How does an antibody hold a surface that is both charged and greasy? This site on the bacterial endoribonuclease YoeB places three consecutive glutamates beside hydrophobic strand residues and basic side chains. Covering a charge strips away its water, so a binder must offer polar partners while also fitting the nonpolar surface next door.

The target sequence: MGFRLVFSKQALKDARKLEQASLDRKAKKLLKILSENPFQNPPPYETLVGDLTGKYSRRINIHHRLVYKVLEEESTVIVFRMWTHYE

The starting antibody Fv: VH: QVQLVQSGAEVKKPGSSVKVSCKASGYTFNAGVISWVRQAPGQGLEYLGYILPGLGRTNYNDKFKGRVTITADKSTSTAYMELSSLRSEDTAVYYCARTFVTPSGESKNVWGQGTMVTVSS VL: DVVMTQSPLSLPVTLGQPASISCRSSQSLQLLANLNLNYWFQQRPGQSPRRLIYKASNRDSGVPDRFSGSGSGTDFTLKISRVEAEDVGVYYCMQTEEFPRTFGQGTKLEIK

Predicted complex (target, then binder):
Amino acid sequence: MGFRLVFSKQALKDARKLEQASLDRKAKKLLKILSENPFQNPPPYETLVGDLTGKYSRRINIHHRLVYKVLEEESTVIVFRMWTHYE
Amino acid sequence: QVQLVQSGAEVKKPGSSVKVSCKASGYTFNAGVISWVRQAPGQGLEYLGYILPGLGRTNYNDKFKGRVTITADKSTSTAYMELSSLRSEDTAVYYCARTFVTPSGESKNVWGQGTMVTVSS
Amino acid sequence: DVVMTQSPLSLPVTLGQPASISCRSSQSLQLLANLNLNYWFQQRPGQSPRRLIYKASNRDSGVPDRFSGSGSGTDFTLKISRVEAEDVGVYYCMQTEEFPRTFGQGTKLEIK
């Protein structure tokens, strides 16, 4: 009934980094929300622009965001990143 | 068996509206998406929009903005597409199609038989 | 809107011979290394469209294995290894990377 999650290679690496840093609880909670209703608000999400048009972001913590795309017509959420740094 | 059965052909005058129904057979009505596509005589396929019955979310092709409304009735497992302010160029066969993913991850795609809508004076 | 351009638009083929239809998108349909949002449909005369290929290379259930899809990025191909009489119809490529879904112009396959 819900949405299938598909992870990029980088998102899988990001998930490992979060787990190693003991920061994965919030990410897991957000991923469950995405699988049930990726448009659920609260918690809030941002619609991204520019090169990321068509993608969304949800805050994991002050430094990291979950970046994803919703393929509504395929009942699929593509997770691109979970460990986003300021350069 | 997933099947989509559409309402019958319609002849309409310019400026009127048409509402085409699409009845899904199957207990998975809330799964996936129901889309609407049209095909003018001798022409290709043109996408109108979709509804996610499970979430109540819709999206419409901007080409038809303001003229297309897509709804669903969960109790009858039926989707509807309404096109208002009809013009002669809206003459086409209107299809509903359903896409869903099985528990094993397989994508399934099913089409209705089509509904001819003729707009003429 | 993403423009999908098919080639050829008319494809006469001798029974039992291979056929190949190209589709080019105006922007990349690739979301992941092995995920491309390209689809192929067949419309036999007088019938509704039928999906043959989803996500560039996955054959729908019940579609004969003589049909195959390939490609990535902006270039996609539908191949029929041995054309049969029942393959007559119009073939459409489609994308779902950007809403609205858009179709190619269609390729009419005929037996010559």
């Amino acid at each position: 009934m819900g949405f299938r999650l598909v992870f990029s290679k980088q998102a899988l690496k990001d998930a490992r980094k979060l787990e190693q840093a003991s920061l994965d609880r919030k990410a897991k909670k957000l991923l469950k929300i995405l699988s049930e209703n990726p448009f659920q608000n609260p918690p809030p999400y941002e619609t991204l622009v520019g090169d990321l048009t068509g993608k969304y972001s949800r805050r994991i913590n002050i430094h990291h965001r979950l970046v994803y795309k919703v393929l509504e017509e395929e009942s699929t959420v593509i997770v691109f990143r979970m460990w986003t740094h300021y350069e | 068996q997933v099947q989509l059965v559409q309402s019958g052909a319609e002849v309409k005058k310019p400026g009127s509206s048409v509402k085409v129904s699409c009845k899904a057979s199957g207990y998975t009505f809330n799964a996936g998406v129901i889309s609407w596509v049209r095909q003018a005589p001798g022409q290709g396929l043109e996408y109108l929009g979709y509804i996610l019955p499970g979430l109540g979310r819709t999206n419409y092709n901007d080409k038809f903005k303001g003229r297309v409304t897509i709804t669903a009735d969960k109790s009858t497992s039926t989707a509807y597409m309404e096109l208002s302010s009809l013009r002669s160029e809206d003459t086409a066969v209107y299809y509903c199609a359903r896409t869903f993913v099985t528990p094993s991850g397989e994508s399934k795609n099913v089409w209705g038989q089509g509904t001819m809508v003729t707009v003429s004076s | 809107d993403v423009v999908m351009t098919q080639s050829p638009l008319s494809l006469p083929v001798t029974l039992g011979q291979p056929a190949s239809i190209s589709c080019r998108s105006s922007q990349s349909l690739q979301l992941l290394a092995n995920l491309n949002l390209n689809y192929w449909f067949q419309q036999r005369p007088g019938q509704s469209p039928r999906r043959l290929i989803y996500k560039a290379s996955n054959r729908d259930s019940g579609v004969p294995d003589r049909f195959s899809g390939s490609g990535s990025g902006t270039d996609f191909t539908l191949k029929i290894s041995r054309v049969e009489a029942e393959d007559v119809g119009v073939y459409y490529c489609m994308q779902t990377e950007e809403f609205p879904r858009t179709f190619g112009q269609g390729t009419k396959l005929e037996i010559k």

All structures and binding effects described here were predicted by computation, and none was measured in a laboratory. Residues are numbered sequentially along each chain. Each candidate was made from the parent, meaning the best design up to that point.

## Candidate 1

With light-chain L32V and E97F, predicted binding was essentially unchanged. The valine stayed against target S8 and traded I78 for F80, while the phenylalanine gave up a salt bridge and a backbone hydrogen bond to target K69. New packing of light-chain L31 against target I78 and F80 may have compensated. The parent stayed.

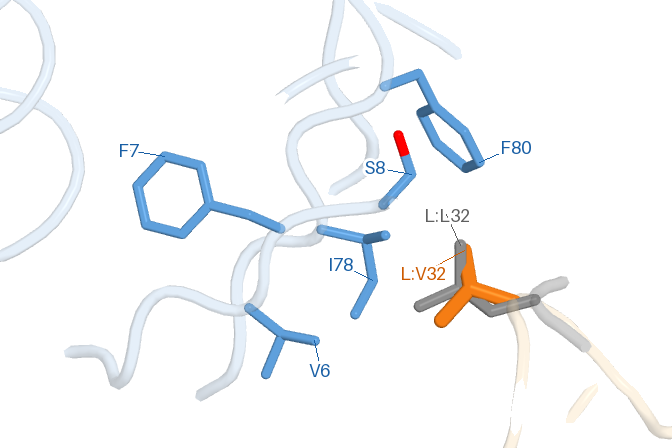
Light-chain L32V near target S8, I78 and F80, with the old side chain gray, the new one orange and the target blue. Each close-up shows one of several predicted models, with close polar atoms joined by dashes; only those that persist from model to model count as bonds in the text.

## Candidate 2

Heavy-chain V33E and L52F were predicted to diminish binding. The phenylalanine kept the contact with target E72 and added F3. The glutamate, however, lay against target E73 as valine had, and repulsion between the acids plausibly outweighed the added packing. Neither substitution was kept.

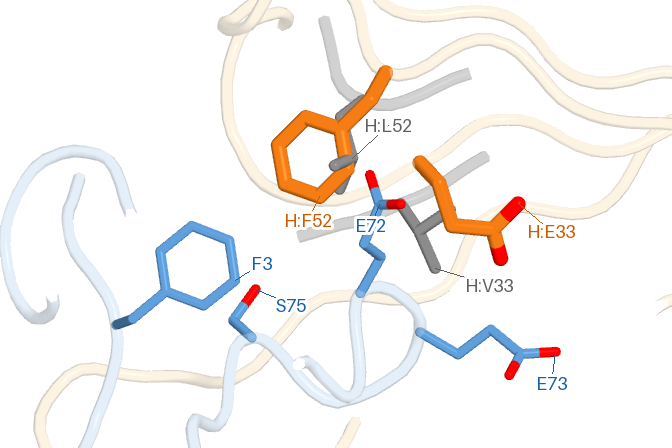
Heavy-chain L52F and V33E with target F3, E72, E73 and S75.

## Candidate 3

Heavy-chain T99N with light-chain T96K left computed binding about level, and the parent stood. The asparagine, like the threonine, only grazed the acidic patch. The lysine reached target E73 without forming a salt bridge, while light-chain R101 lost its packing there, so one contact may simply have replaced another.

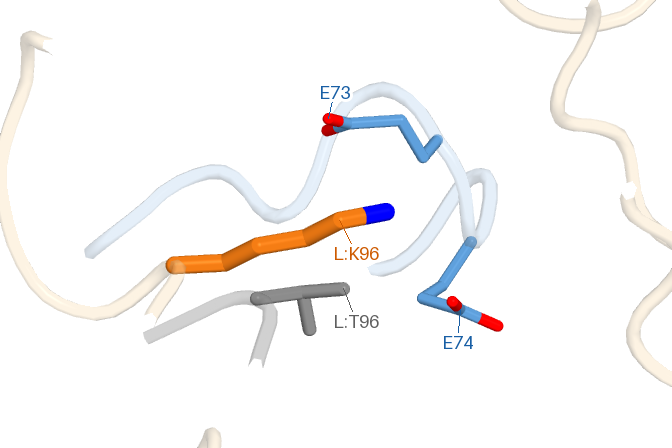
Light-chain T96K beside target E73 and E74.

## Candidate 4

Combining heavy-chain R57W with light-chain K55D had a negative predicted effect, and both were dropped. The aspartate turned a like-charge encounter with target R4 into a salt bridge. But the tryptophan, though still against target F39, lost arginine's salt bridge to E72, and that glutamate also lost its hydrogen bond from heavy-chain Y50 and its packing with heavy-chain L52. Those losses probably dominated.

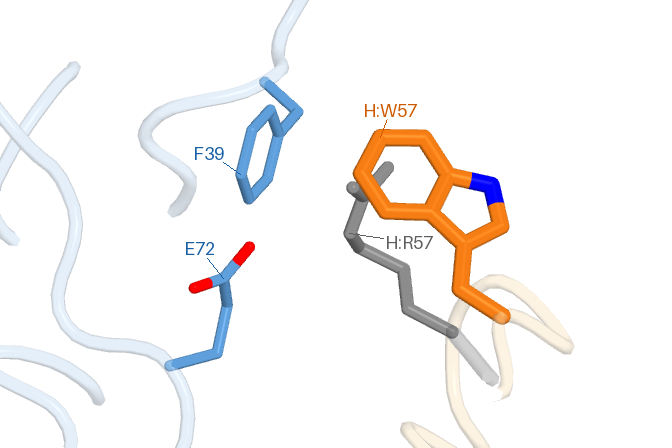
Heavy-chain R57W with target F39 and E72.

## Candidate 5

Carrying light-chain L37D and E97D, this candidate was expected to be a weaker binder and was set aside. The shorter acid at position 97 preserved the salt bridge and backbone hydrogen bond to target K69. Suspicion therefore fell on L37D, which largely withdrew from target L71 and put a charge beside that nonpolar side chain.

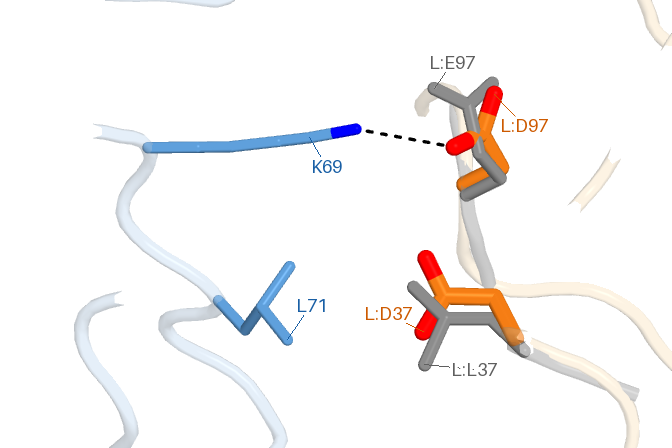
Light-chain E97D and L37D near target K69 and L71.

## Candidate 6

When heavy-chain V33E was paired with heavy-chain R57L, computed binding went down sharply, and the pair was discarded. The complex could not be modelled reliably, leaving no new contacts to inspect. Adding an acid beside target E73 while removing the positive partner of E72 may have made the surfaces electrostatically incompatible.

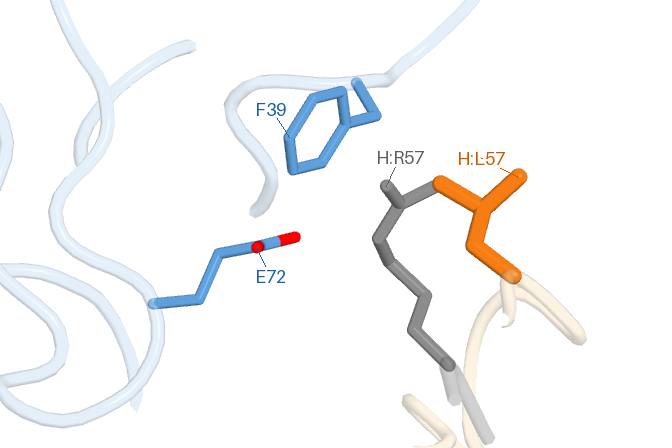
Heavy-chain R57L shown with target F39 and E72.

## Candidate 7

Heavy-chain V33Y and light-chain L31G greatly reduced predicted binding, so the parent remained. No dependable binding arrangement emerged here either. Tyrosine may have crowded target E73, and glycine had no side chain to replace leucine against target K69 and L71, but their effects could not be separated.

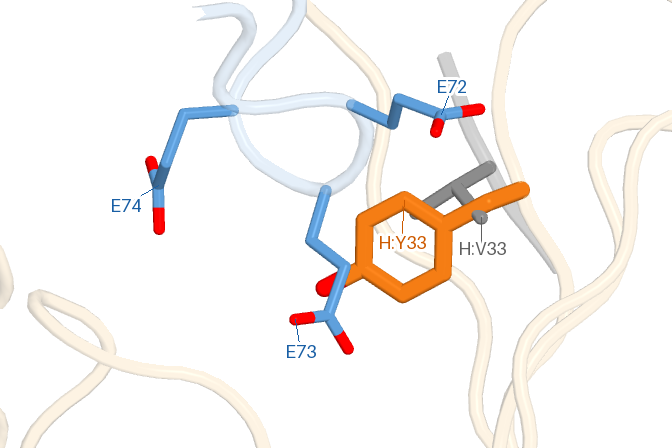
Heavy-chain V33Y with target E72, E73 and E74.

## Candidate 8

For light-chain Y39N and R101K, the predicted effect was neutral, and neither was adopted. Lysine maintained arginine's salt bridge and packing with target E73. Asparagine lost tyrosine's hydrogen bond and packing with target E74, but light-chain T96 supplied a new hydrogen bond to that acid, perhaps covering the loss.

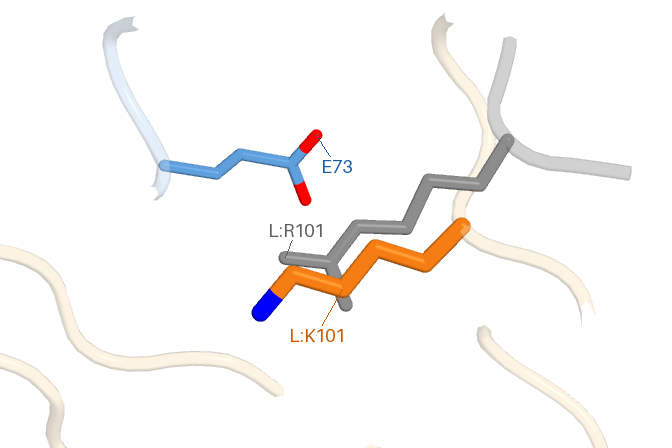
Light-chain R101K beside target E73.

## Candidate 9

Heavy-chain N30M and S35Y made no appreciable difference to predicted binding. Position 30 gained a faint contact with target M1, and position 35 lost an equally marginal one with target E73. Neither appeared to bear much load, and the parent was retained.

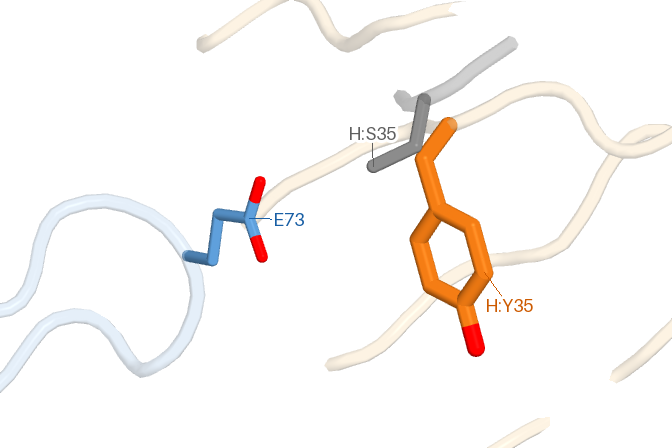
Heavy-chain S35Y with target E73.

## Candidate 10

After light-chain A33P and N34D, computed binding held steady. Neither position engaged the target consistently before or after, which probably explains why a stiffer residue and an added charge mattered so little. Neither went forward.

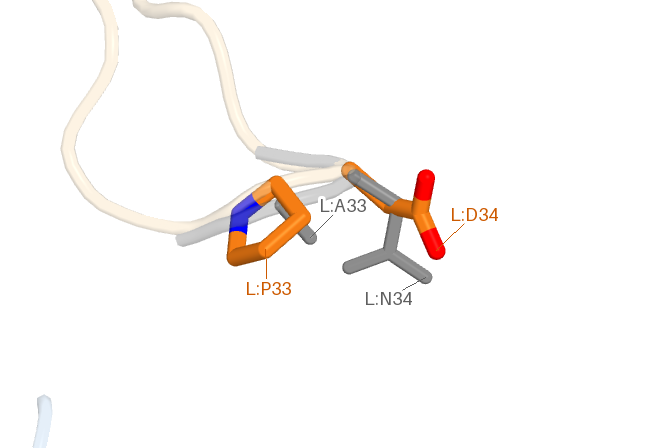
Light-chain A33P and N34D, with no target residue near enough to draw.

## Candidate 11

Heavy-chain V33A and light-chain T96L were predicted to boost binding, and this candidate became the parent. Where threonine had only brushed target E74, leucine rested against both E73 and E74, presumably using their methylene groups as nonpolar surface. Alanine loosened the contact with target E73, and light-chain R101 lost its packing there. The leucine seemed the likelier contributor, although it was not tested alone.

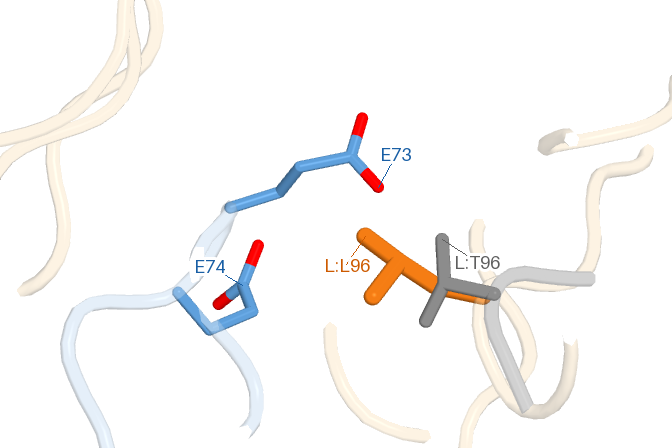
Light-chain T96L beside target E73 and E74.

## Candidate 12

With heavy-chain R57L and light-chain L37V, predicted binding was about the same, and the parent stayed. Packing against target F39 and L71 survived. Position 57 lost its salt bridge to target E72, but light-chain R101 formed one instead, while target E74 gained heavy-chain S107 and light-chain R51 as polar partners. Such compensation may explain why R57L was tolerated here, unlike alongside V33E in the earlier parent.

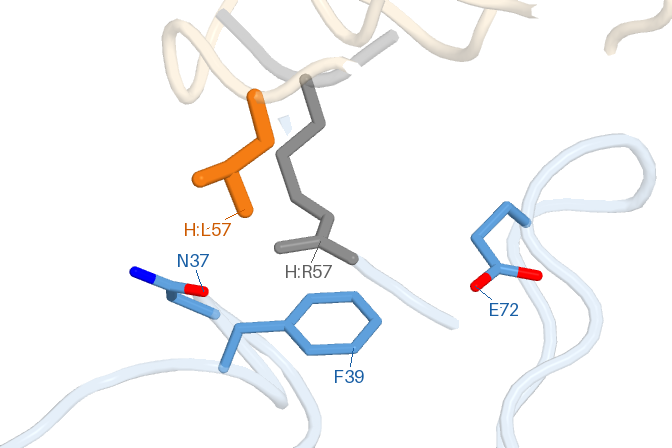
Heavy-chain R57L near target N37, F39 and E72.

## Candidate 13

The predicted effect of heavy-chain L52N with light-chain A33E was positive, and both entered the parent. Leucine had merely leaned on target E72, whereas asparagine also donated a hydrogen bond to it. On the light chain, glutamate formed a salt bridge with target K9 from a position that had made no lasting contact. Either interaction, or both, could have supplied the gain.

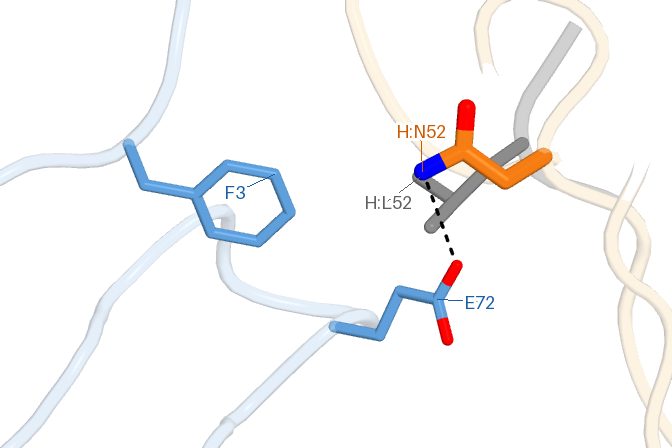
Heavy-chain L52N with target F3 and E72.

## Candidate 14

Heavy-chain A33K and light-chain L32I gave a candidate expected to be a much weaker binder, and it was not kept. Isoleucine preserved the contacts with target S8, I78 and F80. Lysine pressed against target E72 and E73, which alanine had scarcely reached, and hydrogen-bonded to S75 and the E72 backbone. These contacts did not explain the drop, though confining a long, charged side chain without a salt bridge may have been costly.

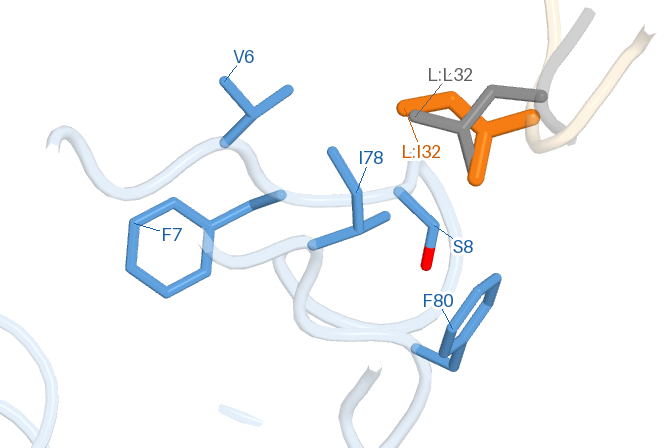
Light-chain L32I near target S8, I78 and F80.

## Candidate 15

With heavy-chain A33V and light-chain F99N, predicted binding was improved, and both were kept. The restored valine fitted against target E72 and E73 more fully than alanine, while the asparagine gave up phenylalanine's glancing contact with E73. Nearby, heavy-chain T99 and V101 gained packing against the acidic patch, although heavy-chain Y47 lost its hydrogen bond to target E73. A closer overall fit may have helped, but neither substitution could be credited alone.

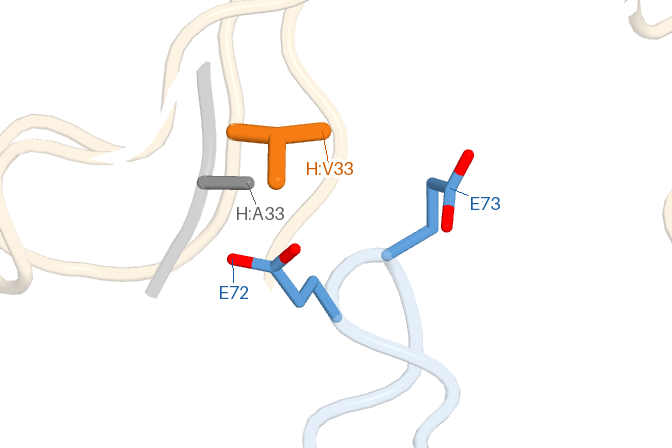
Heavy-chain A33V beside target E72 and E73.

## What the predictions favored

Candidate 15 was the best overall, with predicted binding far stronger than at the start. It carried heavy-chain L52N and light-chain A33E, T96L and F99N, with heavy-chain position 33 back at valine.

Its sequence: VH: QVQLVQSGAEVKKPGSSVKVSCKASGYTFNAGVISWVRQAPGQGLEYLGYINPGLGRTNYNDKFKGRVTITADKSTSTAYMELSSLRSEDTAVYYCARTFVTPSGESKNVWGQGTMVTVSS VL: DVVMTQSPLSLPVTLGQPASISCRSSQSLQLLENLNLNYWFQQRPGQSPRRLIYKASNRDSGVPDRFSGSGSGTDFTLKISRVEAEDVGVYYCMQLEENPRTFGQGTKLEIK

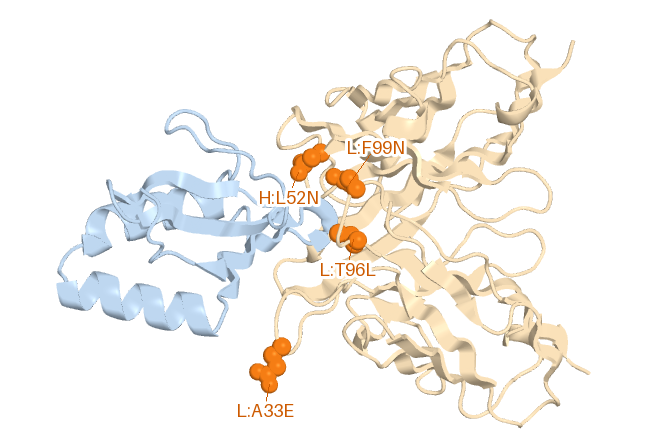
The whole final complex, with the target pale blue, the binder pale orange and side chains that differ from the start as orange spheres.

The predictions favored giving each glutamate in the target's acidic patch polar partners: heavy-chain Y50, N52 and R57 for E72, light-chain R101 for E73, and light-chain Y39 and heavy-chain S107 for E74. Individual partners appeared replaceable when another residue stepped in. Around them, moderately sized aliphatic side chains, heavy-chain V33 and light-chain L96, provided packing.

Beyond that patch, the favored design set light-chain leucines 31, 32, 35 and 37 over target L71, I78 and F80, and heavy-chain L55 against target F3 and F39. Acids suited the positions facing lysines, with light-chain E33 at target K9 and light-chain E97 at target K69.

Because substitutions came in pairs, the warnings remain inferences. The predictions argued against a charged or bulky residue at heavy-chain 33, glycine at light-chain 31, an acid at light-chain 37, and taking polar partners away from target E72 without replacing them.